# Mutating a nanobody against a DUF721 domain-containing protein

The target was a DUF721 domain-containing protein from Candidatus Falkowbacteria.

Target sequence: MIYMQLFSDILSKYVKKTGLMKSVEASMVVEFVNSWFVAEWGEMMKTEAKAMSLKNDLLTIACMSSVAANEIKLREKLLLVTVNEKFGENTITHIKFML

Starting nanobody, numbered sequentially along the chain: QVQLVESGGGLVQAGGSLRLSCAASGSISSIYTMGWYRQAPGKQREVVATSTKRGTTYYADSVKGRFTISRDNDKNTVDLQMNNLKPEDTADYYCRALGVGSSGSLASYWGQGTQVTVSS

Every structure and effect on binding described here came from computational prediction, not from a laboratory test.

## Ser102→Ala

Predicted affinity came back essentially flat for Ser102→Ala, so the starting design remained the current lead. This position lay in the nanobody's CDR3 loop, where neither serine nor alanine made lasting contact with the target. The hydroxyl apparently had little to contribute.

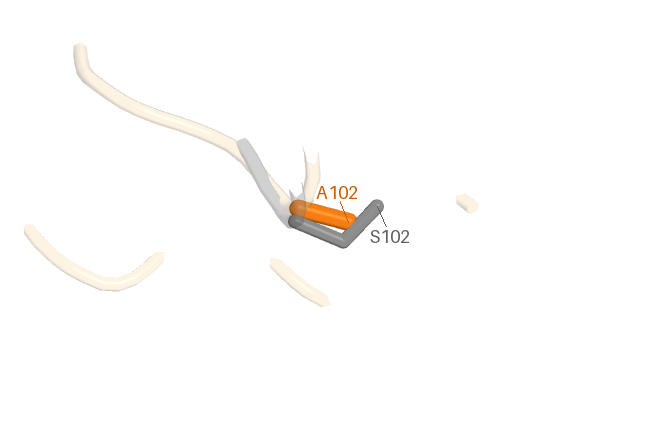
Ser102→Ala, with the old side chain in gray and the new in orange; target residues, blue in these close-ups, are too distant to appear here. Each close-up shows one of several predicted models, with close polar atoms joined by dashes; the description keeps to bonds found in a majority of the models.

## Arg96→Met

Per the model, Arg96→Met probably impaired recognition of the target, and it was dropped. The CDR3 arginine had formed a salt bridge with target Glu40. Methionine is long but uncharged, so losing that pairing was a plausible cause, though the variant could not be placed reliably on the target.

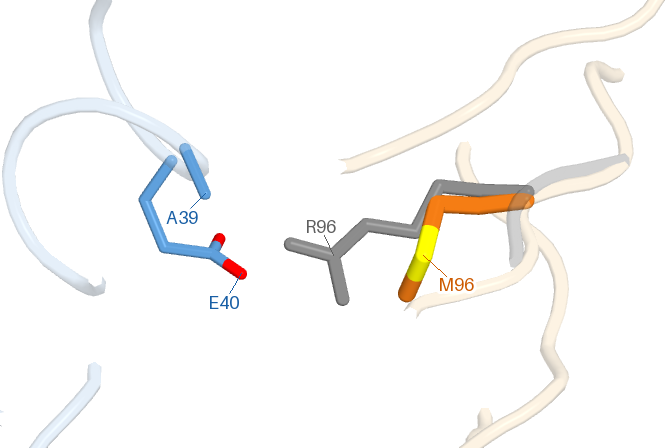
Arg96→Met laid onto the earlier design's pose, beside target Ala39 and Glu40.

## Val100→Ile and Leu106→Val

Together, Val100→Ile and Leu106→Val were a likely improvement in predicted binding, and this CDR3 variant became the current lead. Val100 had lacked a steady partner, whereas the longer isoleucine reached target Lys86. Val106 kept leucine's contacts with target Phe32 and Ser35, added Trp36 and Ala39, and hydrogen-bonded to Ser35 through its backbone. Perhaps the shorter side chain let the loop settle closer to the helix.

Elsewhere, binder Tyr32 traded its packing and hydrogen bond with target Lys86 for packing against Thr82 and Glu85. Binder Arg96 also replaced Ser108 as hydrogen-bond partner to the backbone of target Ala39. Neither mutation could be credited alone.

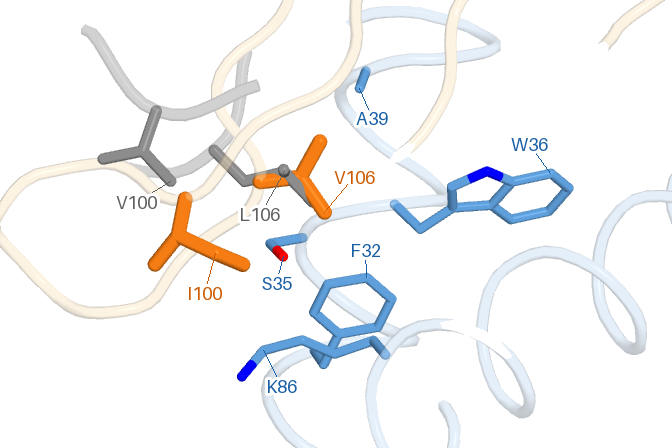
Val100→Ile and Leu106→Val with target Phe32, Ser35, Trp36, Ala39 and Lys86.

## Ile28→Thr

With Ile28→Thr, predicted affinity went down, and isoleucine stayed. Neither residue at this CDR1 position touched the target consistently, so the contacts did not explain the loss. One possibility was that the more hydrophobic isoleucine helped support the loop's shape.

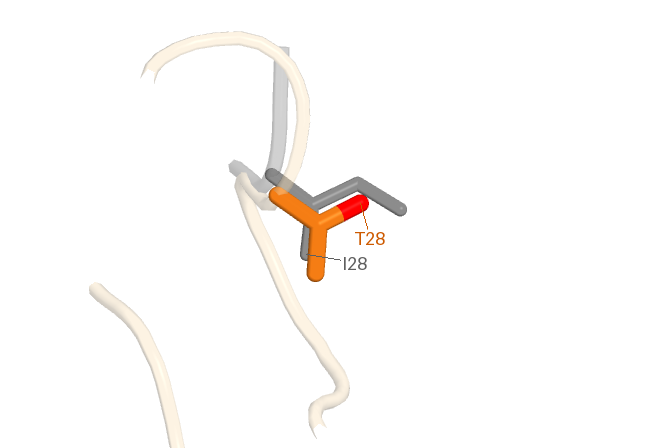
Ile28→Thr, with no target residue near enough to draw.

## Tyr32→Leu

According to the model, Tyr32→Leu probably enhanced recognition by a wide margin, making this variant the current lead. The CDR1 tyrosine had rested against target Phe32, Thr82 and Glu85. Leucine kept Phe32 and Glu85 but exchanged Thr82 for Lys86. A smaller aliphatic side chain may have fitted better between the target's aromatic ring and the hydrocarbon stems of its glutamate and lysine.

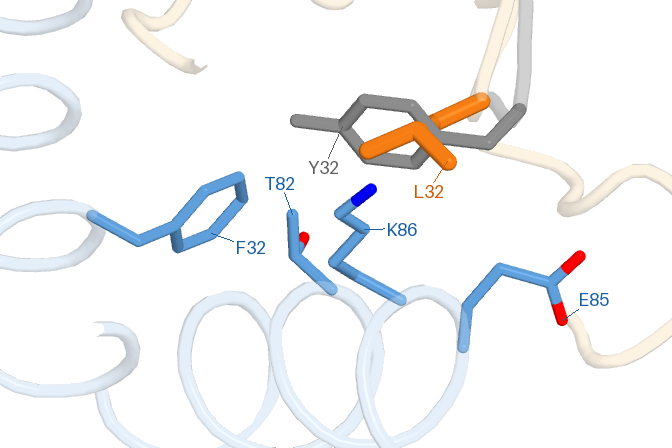
Tyr32→Leu with target Phe32, Thr82, Glu85 and Lys86.

## Thr33→Tyr and Arg54→Asn

Combining Thr33→Tyr in CDR1 with Arg54→Asn in CDR2 was predicted to be a major setback, and neither was kept. Threonine had only grazed target Thr82, while tyrosine packed against both Leu78 and Thr82. Binder Leu98 also gained contact with target Trp36.

However, asparagine gave up arginine's salt bridge and packing with target Glu85, and binder Thr52 lost its hydrogen bond to the same residue. The weakened hold on Glu85 may have outweighed the added packing, though the mutations were not tested separately.

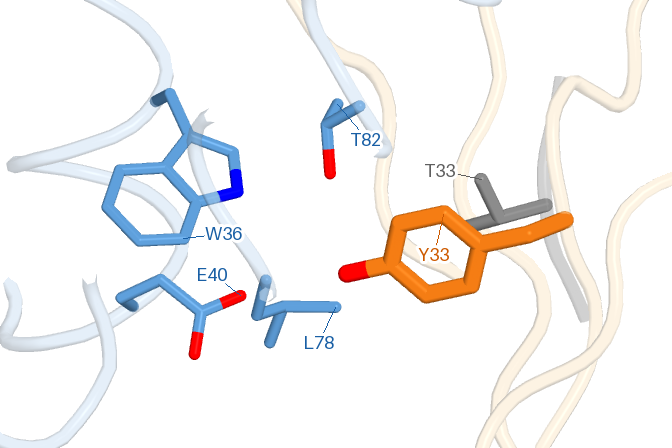
Thr33→Tyr with target Trp36, Glu40, Leu78 and Thr82.

## Leu32→Pro and Thr33→Ser

For the CDR1 pair Leu32→Pro and Thr33→Ser, computed affinity fell sharply, leaving the current lead in place. Leu32 had nestled against target Phe32, Glu85 and Lys86, while Thr33 had brushed Thr82. No dependable binding geometry emerged for the variant. Proline restricts the backbone and may have distorted the loop while removing leucine's packing, but serine could have contributed too.

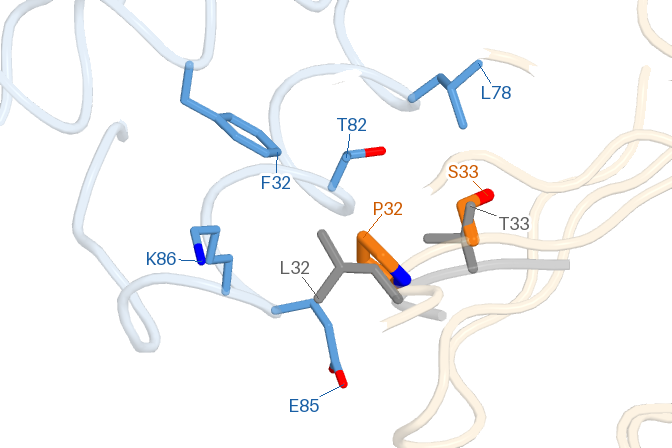
Leu32→Pro and Thr33→Ser with target Phe32, Leu78, Thr82, Glu85 and Lys86.

## Thr52→Asp and Lys53→His

Per the model, Thr52→Asp with Lys53→His probably impaired recognition severely, and the pair was discarded. In CDR2, Thr52 had packed against target Glu85 and hydrogen-bonded to it, with Lys53 at the edge of contact. The variant's position on the target was uncertain. Placing a carboxylate beside Glu85 while removing a neighboring positive charge could well have made this patch repulsive.

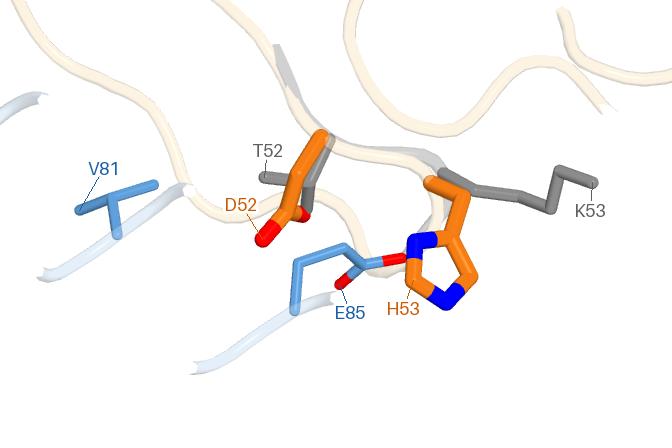
Thr52→Asp and Lys53→His laid onto the earlier design's pose, with target Val81 and Glu85.

## Leu32→Phe

Leu32→Phe was a likely setback for modelled binding, so leucine was retained. The new CDR1 ring still met the target's own Phe32 and Glu85, but touched Thr82 in place of Lys86. Tyrosine had shown the same pattern just before leucine replaced it, suggesting that aromatic rings suited this site less well than a branched aliphatic chain.

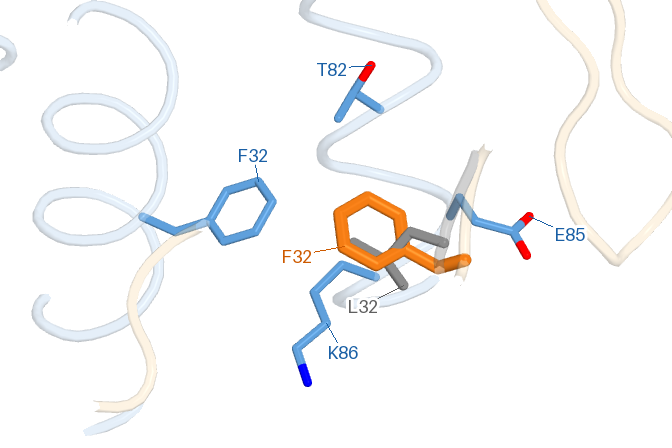
Binder Leu32→Phe with target Phe32, Thr82, Glu85 and Lys86.

## Arg54→His

Arg54→His left predicted affinity about level, and the current lead kept its arginine. That CDR2 side chain had lain against target Glu85 and formed a salt bridge with it, whereas histidine offered a hydrogen bond. A full positive charge therefore seemed dispensable here, provided the side chain still engaged the glutamate.

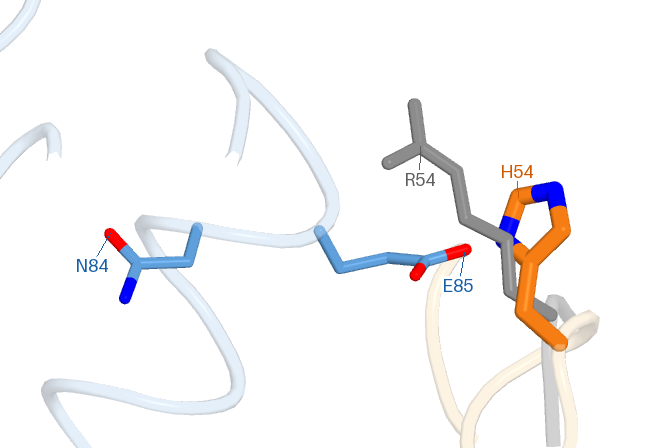
Arg54→His with target Asn84 and Glu85.

## Thr52→Arg

The model indicated that Thr52→Arg probably damaged recognition badly, and it was not carried forward. Threonine had supplied packing and a hydrogen bond to target Glu85, and the variant yielded no trustworthy arrangement. Although arginine complements glutamate in charge, it may have been too bulky for a CDR2 position so close to the target helix.

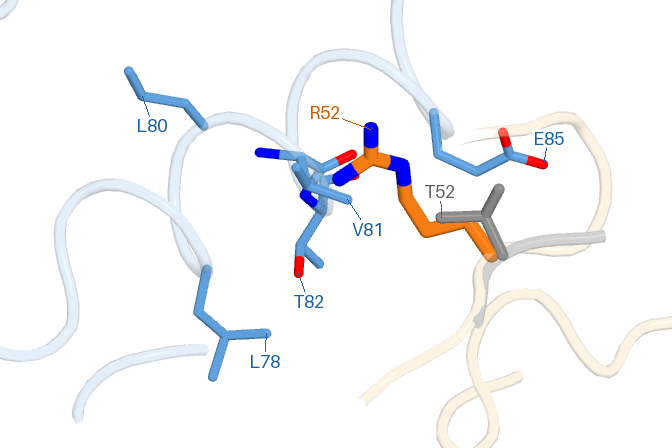
Thr52→Arg laid onto the earlier design's pose, near target Leu78, Val81, Thr82 and Glu85.

## Lys53→Asp

Lys53→Asp was predicted to be a step backward, and lysine stayed. Both side chains at this CDR2 position only skimmed target Glu85, so direct contacts offered no explanation. Charges act beyond touching distance, however, and replacing a positive group with a negative one near the glutamate may have been unfavorable.

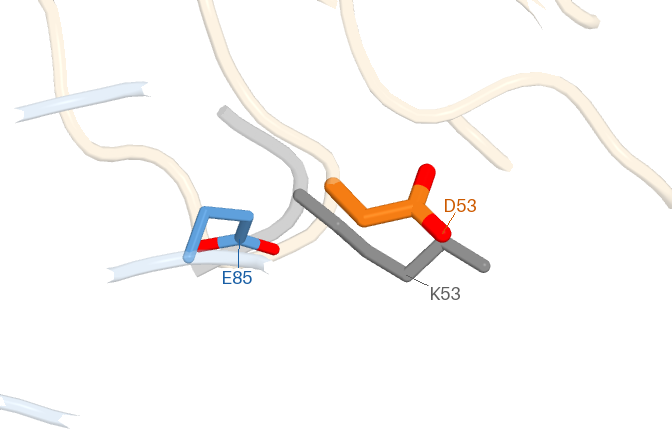
Lys53→Asp with target Glu85.

## Thr50→Val and Thr52→Lys

With Thr50→Val and Thr52→Lys in CDR2, expected affinity dropped steeply, and both were set aside. Valine preserved threonine's contact with target Leu78. Lysine lay against target Val81 and Glu85 and reached Glu89 for a new salt bridge, but lost threonine's hydrogen bond to Glu85.

Nearby, binder Arg54, Thr56 and Tyr58 lost their packing against target Glu85, Val81 and Leu78, respectively. The long lysine may have pushed its neighbors away, consistent with the arginine result, although a cost from valine could not be excluded.

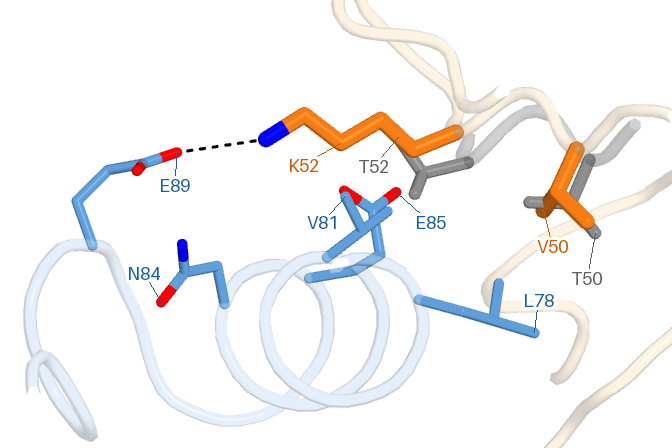
Thr50→Val and Thr52→Lys with target Leu78, Val81, Asn84, Glu85 and Glu89.

## Gly99→Arg

Per the model, Gly99→Arg probably enhanced recognition, and the variant became the current lead. Neither residue at this CDR3 position had a stable target partner, but contacts shifted elsewhere. The backbones of binder Lys53 and Arg54 gained hydrogen bonds to target Glu85. Binder Ser108 took back from Arg96 the hydrogen bond to the backbone of target Ala39, and binder Val106 stopped packing against that alanine.

The benefit thus appeared indirect. Replacing glycine may have stiffened the loop, or the added charge may have suited the target's acidic residues.

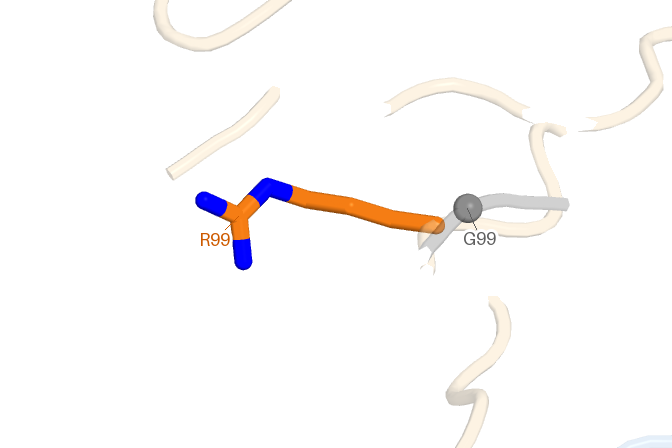
Gly99→Arg, with no target residue close enough to show.

## Leu98→Ile

Leu98→Ile was likely a large setback for predicted binding and was rejected. The CDR3 leucine had lightly touched target Trp36, Ala39 and Thr82, while isoleucine brushed Trp36 and Glu40. The hydrogen bond to the backbone of target Ala39 passed from binder Ser108 to Arg96, and binder Val106 regained its packing there.

These modest shifts hardly accounted for so large a loss. Isoleucine branches closer to the backbone, which may have altered the loop's shape.

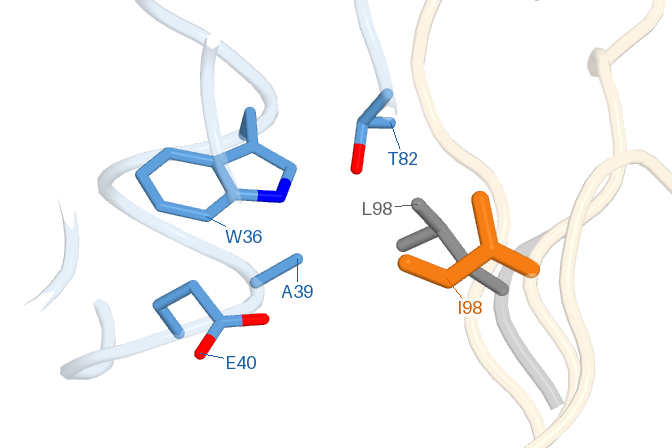
Leu98→Ile with target Trp36, Ala39, Glu40 and Thr82.

## Val106→Ser

Val106→Ser sent modelled affinity far down, so valine remained in CDR3. It had packed against target Phe32, Ser35 and Trp36, while serine retained that packing only with Phe32. The backbone hydrogen bond to target Ser35 survived, and the new hydroxyl bonded to Ser35 and the backbone of Trp36. Those bonds, which compete with bonds to water, apparently could not repay the lost nonpolar contact.

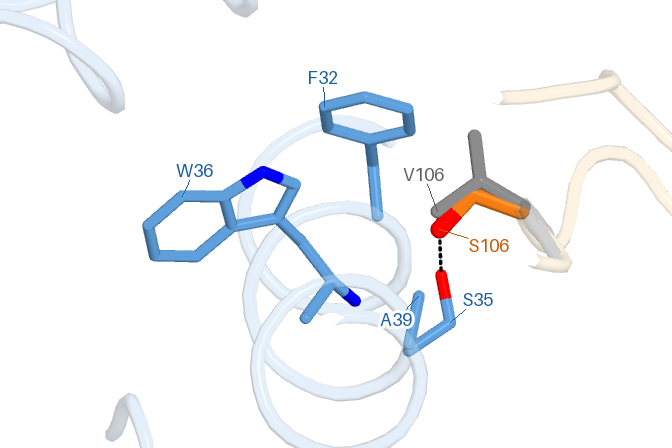
Val106→Ser with target Phe32, Ser35, Trp36 and Ala39.

## Leu98→Phe

In the model, Leu98→Phe probably impaired recognition greatly, and the current lead stood. Leucine had made only glancing contact with target Trp36, Ala39 and Thr82, yet the variant had no convincing placement on the target. Alongside the isoleucine result, this suggested that the CDR3 position depended on leucine's particular shape as well as its hydrophobicity.

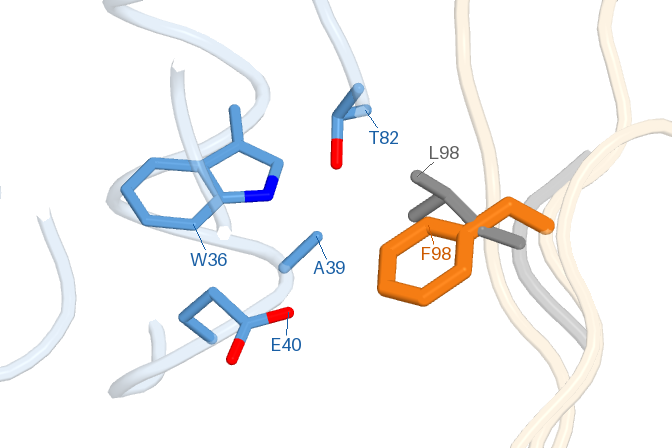
Leu98→Phe laid onto the earlier design's pose, with target Trp36, Ala39, Glu40 and Thr82.

## The final design: Tyr32→Leu, Gly99→Arg, Val100→Ile and Leu106→Val

The best design carried these four mutations. It was predicted to bind far better than the starting nanobody, and its interface was modelled with confidence.

Final sequence: QVQLVESGGGLVQAGGSLRLSCAASGSISSILTMGWYRQAPGKQREVVATSTKRGTTYYADSVKGRFTISRDNDKNTVDLQMNNLKPEDTADYYCRALRIGSSGSVASYWGQGTQVTVSS

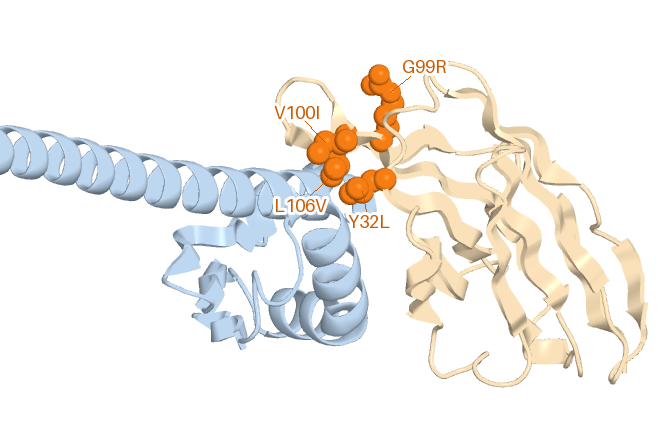
The whole final complex, with the target in pale blue, the binder in pale orange and the side chains that differ from the start as orange spheres.

## What this target wants from a binder

The predictions favored branched aliphatic side chains around target Phe32, Trp36 and Lys86: leucine at binder position 32 and valine at 106, accompanied by an isoleucine at 100 that was never tested alone. Aromatic rings at 32 and serine at 106 fared worse.

At the target's glutamates, they favored well-placed polar partners. Binder Arg96 and framework Tyr37 engaged Glu40. Around Glu85, the preferred binder residues were a small hydrogen-bonding threonine at 52, lysine over aspartate at 53, and arginine or histidine at 54. Binder Val47, Thr50, Thr56 and Tyr58 completed the interface along target Lys77, Leu78 and Val81. Despite having little or no target contact, binder Ile28, Leu98 and Arg99 were also preferred to the alternatives tried.

The predictions argued against acidic residues near target Glu85, long side chains at binder position 52, loss of the charge at 96 and, more tentatively, proline at 32. They also gave little reason to chase a new salt bridge or hydrogen bond at the expense of existing packing.